Antibody mutations against an SH3b domain-containing protein from Solimonas

The surface covered by the binder, an antibody Fv, was a patch of strands and adjoining loops on an SH3b domain-containing protein from Solimonas. It mixed prolines and tyrosines with polar and charged side chains. The sequence used may represent only one domain of the protein.

Target sequence: MKRILWAAVLAGLVLPAQARLPVMIVAPPVVAPPPALMPGPAKTRQATVLRARPQHQSTVEGPVPAGAGLKLQVRQSNRDGAWWYTEYQHYSGWVQESALSQ

Starting design: VH: EVQLLESGGGVVQPGGSLRLSCAASGFTLSDSSMNWVRQAPGRGLEWVSAITDFAGLTYYADSVKGRFTISRDNSKNTLYLQMNSLRAEDTAVYYCAKEEVIYKDYYSNLVIKYWGQGTLVTVSS VL: DIVMTQSPLSLPVTPGEPASISCRSSQSLVRFSGYNVLDWYLQKPGQSPQLLIYLASNRASGVPDRFSGSGSGTDFTLKISRVEAEDVGVYYCMQSKRRPHTFGQGTRLEIK

This is the structural model for those sequences.
Amino acid sequence: MKRILWAAVLAGLVLPAQARLPVMIVAPPVVAPPPALMPGPAKTRQATVLRARPQHQSTVEGPVPAGAGLKLQVRQSNRDGAWWYTEYQHYSGWVQESALSQ
Amino acid sequence: EVQLLESGGGVVQPGGSLRLSCAASGFTLSDSSMNWVRQAPGRGLEWVSAITDFAGLTYYADSVKGRFTISRDNSKNTLYLQMNSLRAEDTAVYYCAKEEVIYKDYYSNLVIKYWGQGTLVTVSS
Amino acid sequence: DIVMTQSPLSLPVTPGEPASISCRSSQSLVRFSGYNVLDWYLQKPGQSPQLLIYLASNRASGVPDRFSGSGSGTDFTLKISRVEAEDVGVYYCMQSKRRPHTFGQGTRLEIK
């Protein structure tokens, strides 16, 4: 049985202007992080790659087209953002969360 | 109806070059993951190179890395293998092979299903 | 690289009898999905390889039901329930879990 890493990693998510709720800001305003994706089915919203490490400059294991179905396994967050370990075709690796939707 | 036809094999001296071609019909080459697999006389199968169905990334066996280049010309629906700095151990029948997509349970798996007839490359002095 | 080891390398069989070919990998071929990325090919004399079994146990289109594949992880088996004359050739297992893809050495099946 693989360990499920419950990374309570609070991604340093910022509410961009187009993602903001219509807000009646009351003091003190709380900037809620956008909801993290969950382990399980997802799709790529744009073309992306799987990488050997959850880092922007890590070796590309292989490409993933837009609209591809993936099954998200393990999440890791760092300075380069949030990443998910998954499998596609002949490769496995880390995909950026920003390229995914559920 | 998928058909693959290799050509360009022949006899060449060590250090020489050859370009193999694989004419594809019955499918669009650029939409497919394609492979070269070789078989030395009286020997088993050895994977040589691949080009992905998306983004065209290329991969090589260590034995050919830096000497061989896989490419495709989508206007001619043709796959190529440029072989430089050929060695005696490169003597083999070279097969062009197409993968088929097997999509199940949110996973896309590839399997090599269609093979050409092969073209013989002989490297001898 | 994942090393694929087949046994036996030579398999003489009487027509009508069963045959069994073993393939072992140096690393597990199971993906997180649960699929074992192990395929079987037959190369008949003078022909290109043809796919028999994919993902360890699925018969390719047009392959007779006397062929079956089984196994998981590192140990895989191809079985032929009743060998026919047309089954002669060399059988290869191949892993495609990672590049470079690697084949077993081949098992030559011959009629006694």

All structures and binding outcomes here were computational predictions, and none was measured. HC and LC mark residues of the antibody's heavy and light chains, numbered sequentially along each chain rather than by an antibody scheme. Each round made one mutation in the best design so far. At first that was the starting design, which could not be placed reliably on the target.

Round 1 made HC L110N, putting a polar amide in place of a CDR-H3 leucine whose contacts were unknown. Compared with the best design so far, its predicted binding was judged worse. The variant also lacked a reliable placement, so no contact explained the drop.

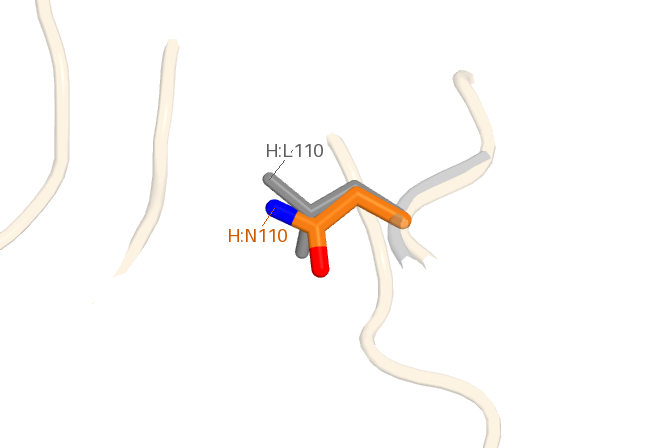
HC L110N, with the old binder superposed on the new pose and no target residue near enough to draw; close-ups show the old side chain in gray, the new in orange and target residues in blue. These views use one predicted model apiece and draw its polar contacts as dashes; only those that persist from model to model count as bonds in the text.

Round 2 altered the binder by HC S108Y, turning a small CDR-H3 serine with no established partner into a large aromatic residue. The modelled grip on the target loosened. Extra bulk may have suited the loop poorly, but the pose was too uncertain to tell.

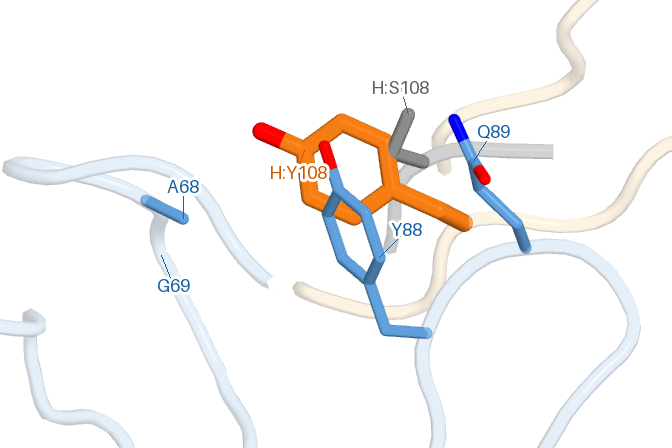
HC S108Y with target A68, G69, Y88 and Q89.

Round 3 took HC F54D, exchanging a CDR-H2 phenyl ring, also without known contacts, for a short acid. Versus the best design so far, it was predicted to bind worse. The loss of hydrophobic surface was a possible cause, though no dependable structure supported it.

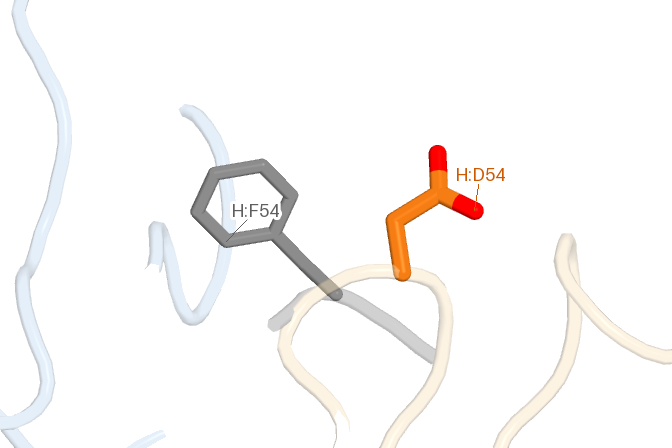
HC F54D, with the old binder superposed on the new pose and no target residue within drawing range.

In round 4, LC F32G removed the side chain of a CDR-L1 phenylalanine whose partners were unresolved. This left the binder about as potent in predicted binding. The pose remained unsettled, and the ring seemed to contribute little at this stage. The mutation was not kept.

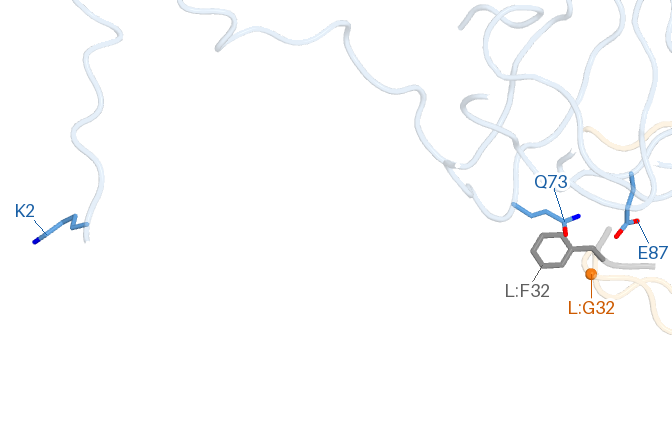
LC F32G with target K2, Q73 and E87.

Round 5 moved one position back with LC R31V, replacing a long, positive side chain of unknown role with a short, branched one. With valine in place, the target was expected to be engaged less well. Charge, reach and hydrogen bonding had all gone at once, and the uncertain model could not separate them.

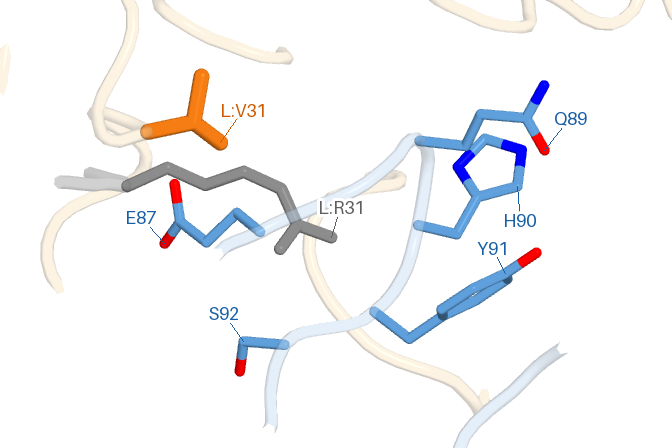
LC R31V with target E87, Q89, H90, Y91 and S92.

Round 6 tried LC F32T, a small hydroxyl-bearing residue in place of the same unplaced phenylalanine. The prediction left complex formation essentially unaffected. This variant did take a defined pose, in which the threonine's backbone hydrogen-bonded to target K71 and E87, while its side chain bonded to E87 and it rested against Q73. Those contacts brought no clear advantage, and the starting design stayed.

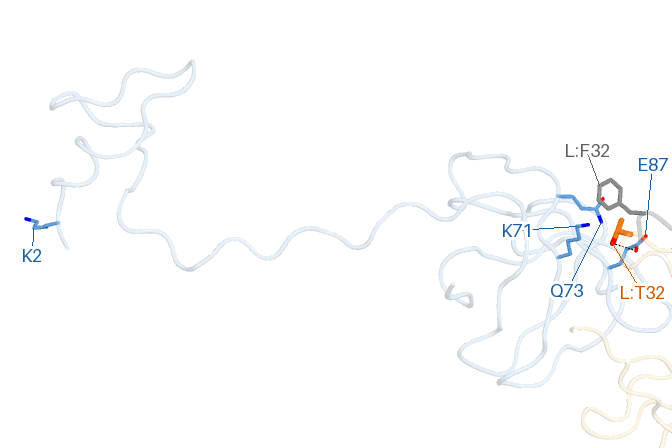
LC F32T with target K2, K71, Q73 and E87.

Round 7 gave that phenylalanine a longer polar replacement, LC F32Q. Its computed binding was judged worse than that of the best design so far. No trustworthy pose emerged to show why glutamine fared less well than glycine or threonine.

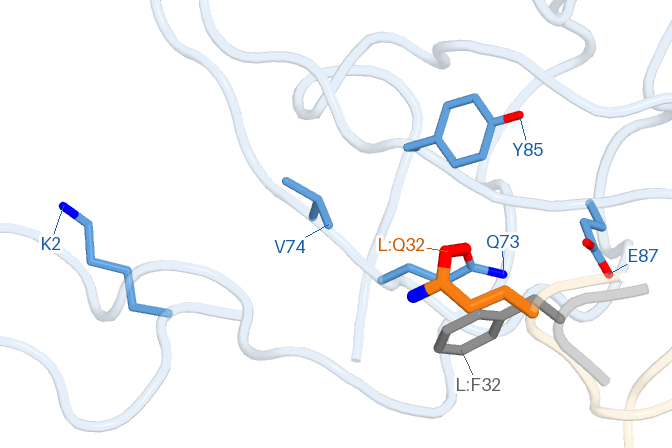
LC F32Q with target K2, Q73, V74, Y85 and E87.

Round 8 changed CDR-H3 by HC Y107R, trading a tyrosine with undetermined contacts for a flexible cation. The predicted hold on the target weakened. The ring may have been useful or the charge unwelcome, and the position of the binder was too doubtful to decide.

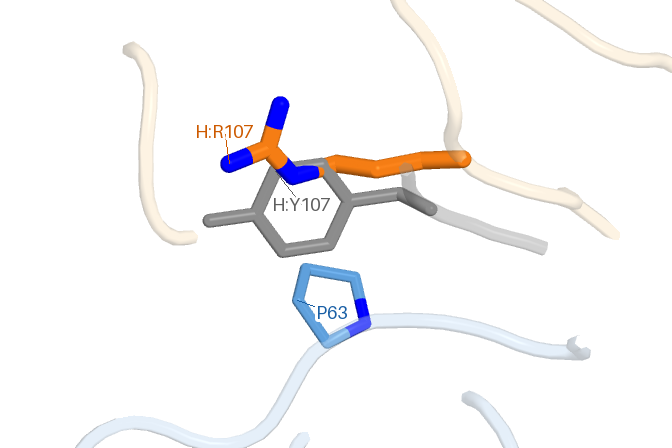
HC Y107R near target P63, with the old binder superposed on the new pose.

Round 9 trimmed a CDR-H2 leucine, likewise without assigned partners, to a methyl group with HC L57A. The variant was modelled to bind worse than the best design so far. It too failed to settle into a credible pose.

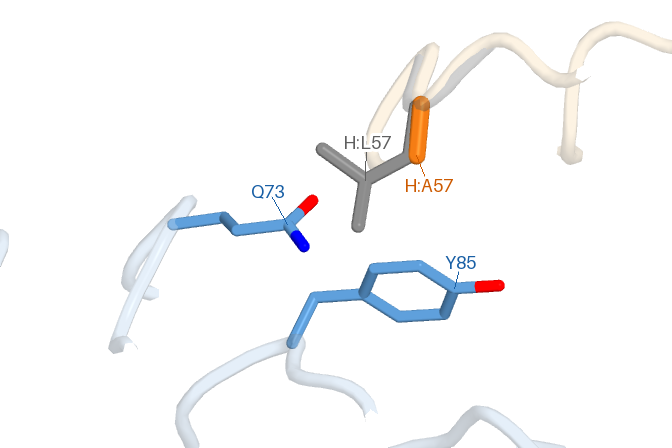
HC L57A near target Q73 and Y85, with the old binder superposed on the new pose.

Round 10 made the same leucine longer and charged with HC L57R. This rendered the binder less potent in computed binding, again without interpretable contacts. Since both a smaller and a charged replacement had lost ground, a medium-sized hydrophobic side chain probably suited the position.

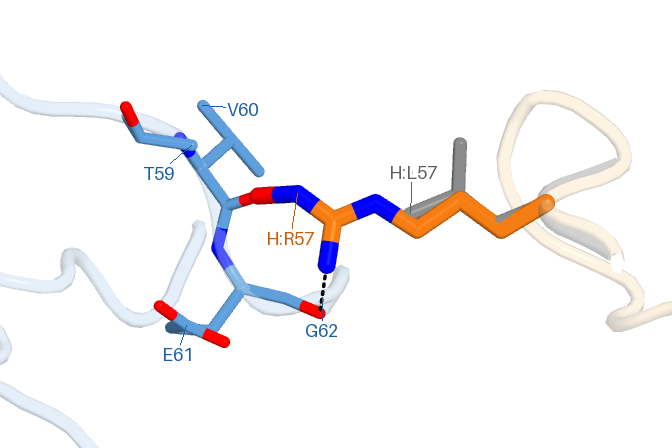
HC L57R near target T59, V60, E61 and G62, with the old binder superposed on the new pose.

In round 11, HC E99G removed an acid of unknown interface role from the base of CDR-H3. With glycine there, predicted engagement fell below that of the best design so far. Glycine can make a loop more mobile, but the unresolved complex offered no evidence on the cause.

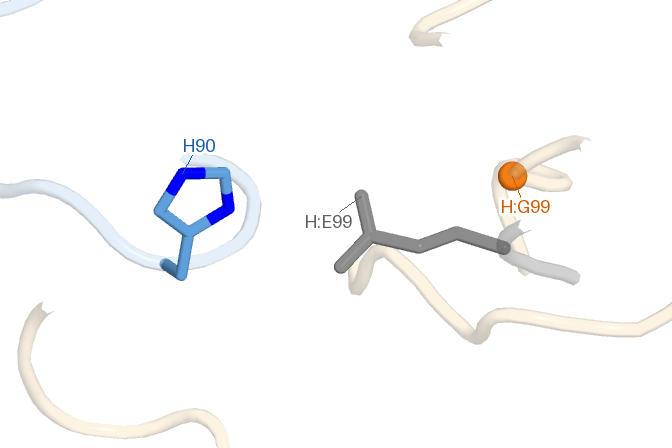
HC E99G with target H90.

Round 12 introduced HC A55E, extending a CDR-H2 alanine with no known contacts into a glutamate. The mutation was predicted to favor complex formation strongly, and it was carried forward. The binder now had a well-defined pose, with HC E55 lying against target P63. Glutamate's methylene groups can pack on a proline ring while its charge stays in water. That contact alone hardly explained so large a gain, and the mutation may have helped the whole binder settle into one orientation.

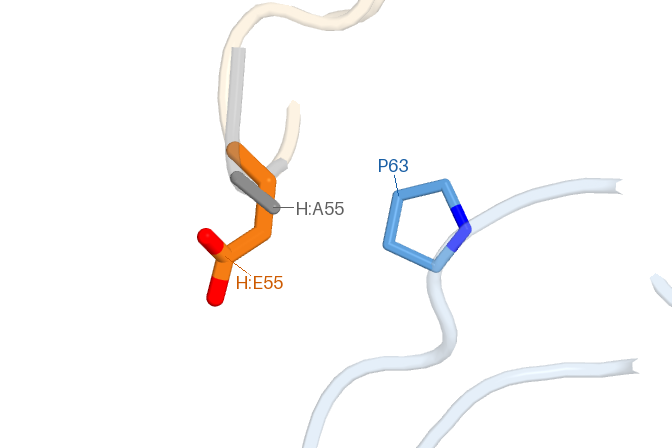
HC A55E with target P63.

Round 13 made HC L110D, at a leucine now seen to sit against target Q89 and H90. Compared with the best design so far, its predicted binding was judged far worse. The defined pose disappeared. Aspartate and, earlier, asparagine had both done worse than leucine, which suggested that these polar loop residues needed a nonpolar partner to cover them.

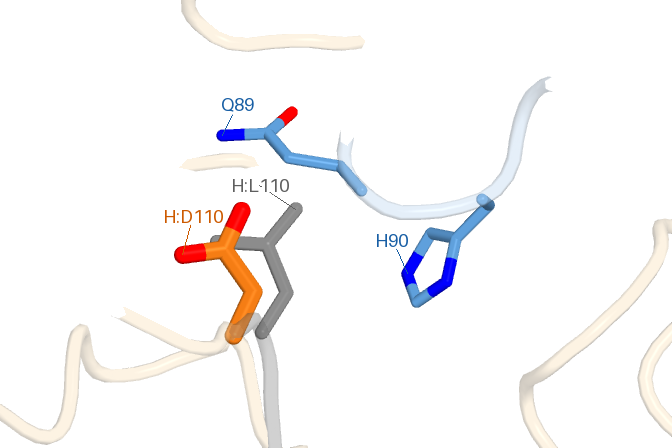
HC L110D with target Q89 and H90, the variant superposed on the earlier design's pose.

Round 14 altered the binder by LC R31T. The arginine had lain along target E87 and Q89, hydrogen-bonding to the Q89 backbone and to H90. The modelled grip loosened. Threonine only grazed E87, probably being too short to reach the loop. New packing of HC L57 on target G62, and of HC Y106 on target K43 and G69, did not make up the difference.

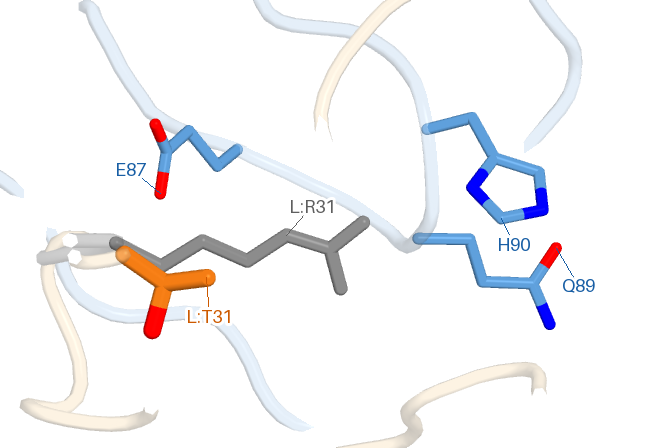
LC R31T with target E87, Q89 and H90.

Round 15 took LC R99Q, at a CDR-L3 arginine that leaned on target H90. Versus the best design so far, it was expected to bind about equally well. Glutamine preserved the packing and added a hydrogen bond to H90, while LC R31 lost its own bond to that histidine. HC T52 and HC L57 also came against target P63 and G62, respectively. The changes may have roughly cancelled, and the arginine was retained.

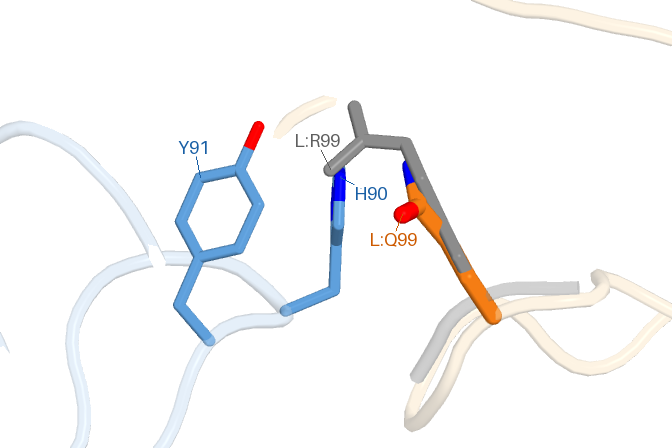
LC R99Q with target H90 and Y91.

In round 16, HC Y106I replaced a CDR-H3 tyrosine that made only glancing contact with target K43 and G69. It rendered the binder more potent in predicted binding and joined HC A55E in the best design so far. Isoleucine packed against target P41, K43 and G69, although HC F54 left target A47 and HC S108 left target Y88. A compact, branched side chain probably fitted the proline, the lysine's hydrocarbon stem and the exposed glycine better than a flat ring had.

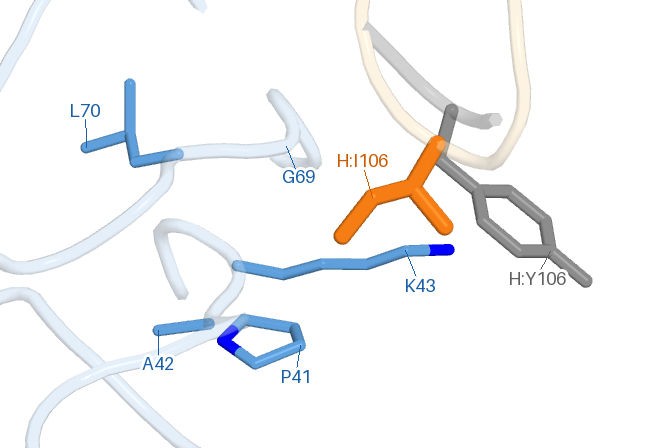
HC Y106I with target P41, A42, K43, G69 and L70.

Round 17 made HC N109D, placing a charge on a CDR-H3 asparagine that had no persistent contact with the target. With aspartate in place, computed engagement was far better than for the best design so far, and the mutation was kept. HC D109 itself only brushed target Q89 and H90, but HC Y59 in CDR-H2 gained packing and a hydrogen bond with target Y91. The benefit may therefore have been indirect, through the shape of the loop or the seating of the binder.

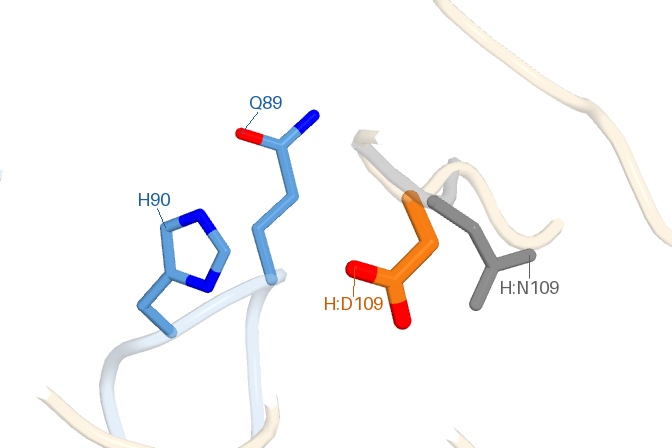
HC N109D with target Q89 and H90.

Round 18 tried LC R31P, where the arginine packed against target Q89 and hydrogen-bonded to its backbone. The mutation was predicted to disfavor complex formation heavily. Proline made only marginal contact with target E87, and HC Y59 lost its bond to target Y91. Elsewhere HC Y59 bonded to the target E61 backbone, HC E99 bonded to target H90 and HC F54 met target A47, without rescuing the result. Like valine and threonine, proline lacked arginine's reach and charge, and it may also have distorted CDR-L1.

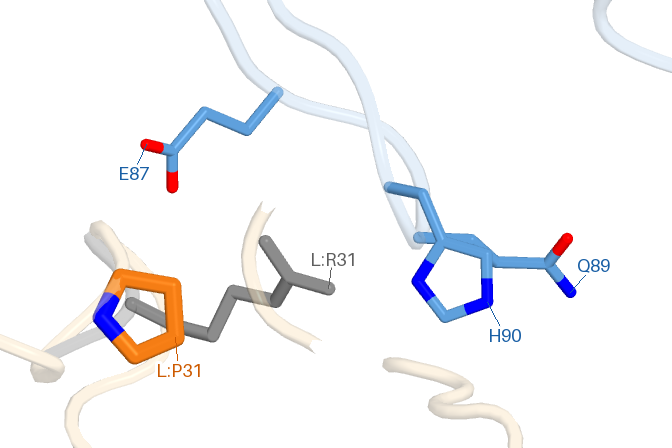
LC R31P with target E87, Q89 and H90.

The best design overall came from round 17 and carried HC A55E + HC Y106I + HC N109D. It had a confidently modelled interface and was predicted to bind far better than the start.

Final design: VH: EVQLLESGGGVVQPGGSLRLSCAASGFTLSDSSMNWVRQAPGRGLEWVSAITDFEGLTYYADSVKGRFTISRDNSKNTLYLQMNSLRAEDTAVYYCAKEEVIYKDIYSDLVIKYWGQGTLVTVSS VL: DIVMTQSPLSLPVTPGEPASISCRSSQSLVRFSGYNVLDWYLQKPGQSPQLLIYLASNRASGVPDRFSGSGSGTDFTLKISRVEAEDVGVYYCMQSKRRPHTFGQGTRLEIK

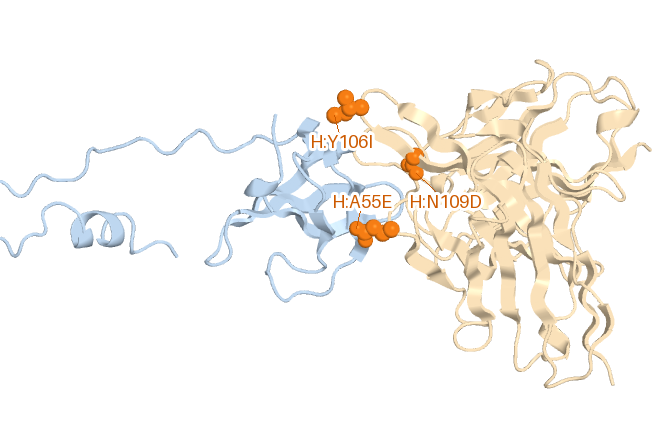
The final complex, with the target in pale blue, the binder in pale orange and the side chains that differ from the start as orange spheres.

The predictions favored a binder that closely surrounded the target's Q89 and H90 loop. HC L110 covered both residues, and LC R31 reached the Q89 backbone. HC S108 hydrogen-bonded to Q89, the LC S96 backbone bonded to H90, and LC R99 and LC H101 packed against that histidine. The preferred side chains were a hydrophobe at HC 110, a long arginine at LC 31, serine over tyrosine at HC 108 and an acid at HC 109, with glutamine tolerated at LC 99.

Around that loop, the predictions mostly favored packing. Target P63 was covered by HC F54, E55 and L57, with the phenylalanine extending to V64 and P65, and glutamate was much preferred to alanine at HC 55. Target P41, K43 and G69 suited isoleucine at HC 106. HC Y107 lay along target G69, L70 and K71, and HC Y59 paired with target Y91. LC F32 spread over target K71, Q73 and Y85 through E87, although glycine and threonine had done about as well in the starting design, so a need for its ring was not established.

The clearest changes to avoid were short polar residues at HC 110 and short side chains at LC 31, both of which lowered predicted binding before and after the pose became defined. Weaker evidence, from the poorly placed starting design alone, argued against HC F54D, HC L57A, HC L57R, HC E99G, HC Y107R, HC S108Y and LC F32Q. Negative charge was favored only in particular places: aspartate gave a large predicted gain at HC 109 and a large predicted loss one residue away at HC 110.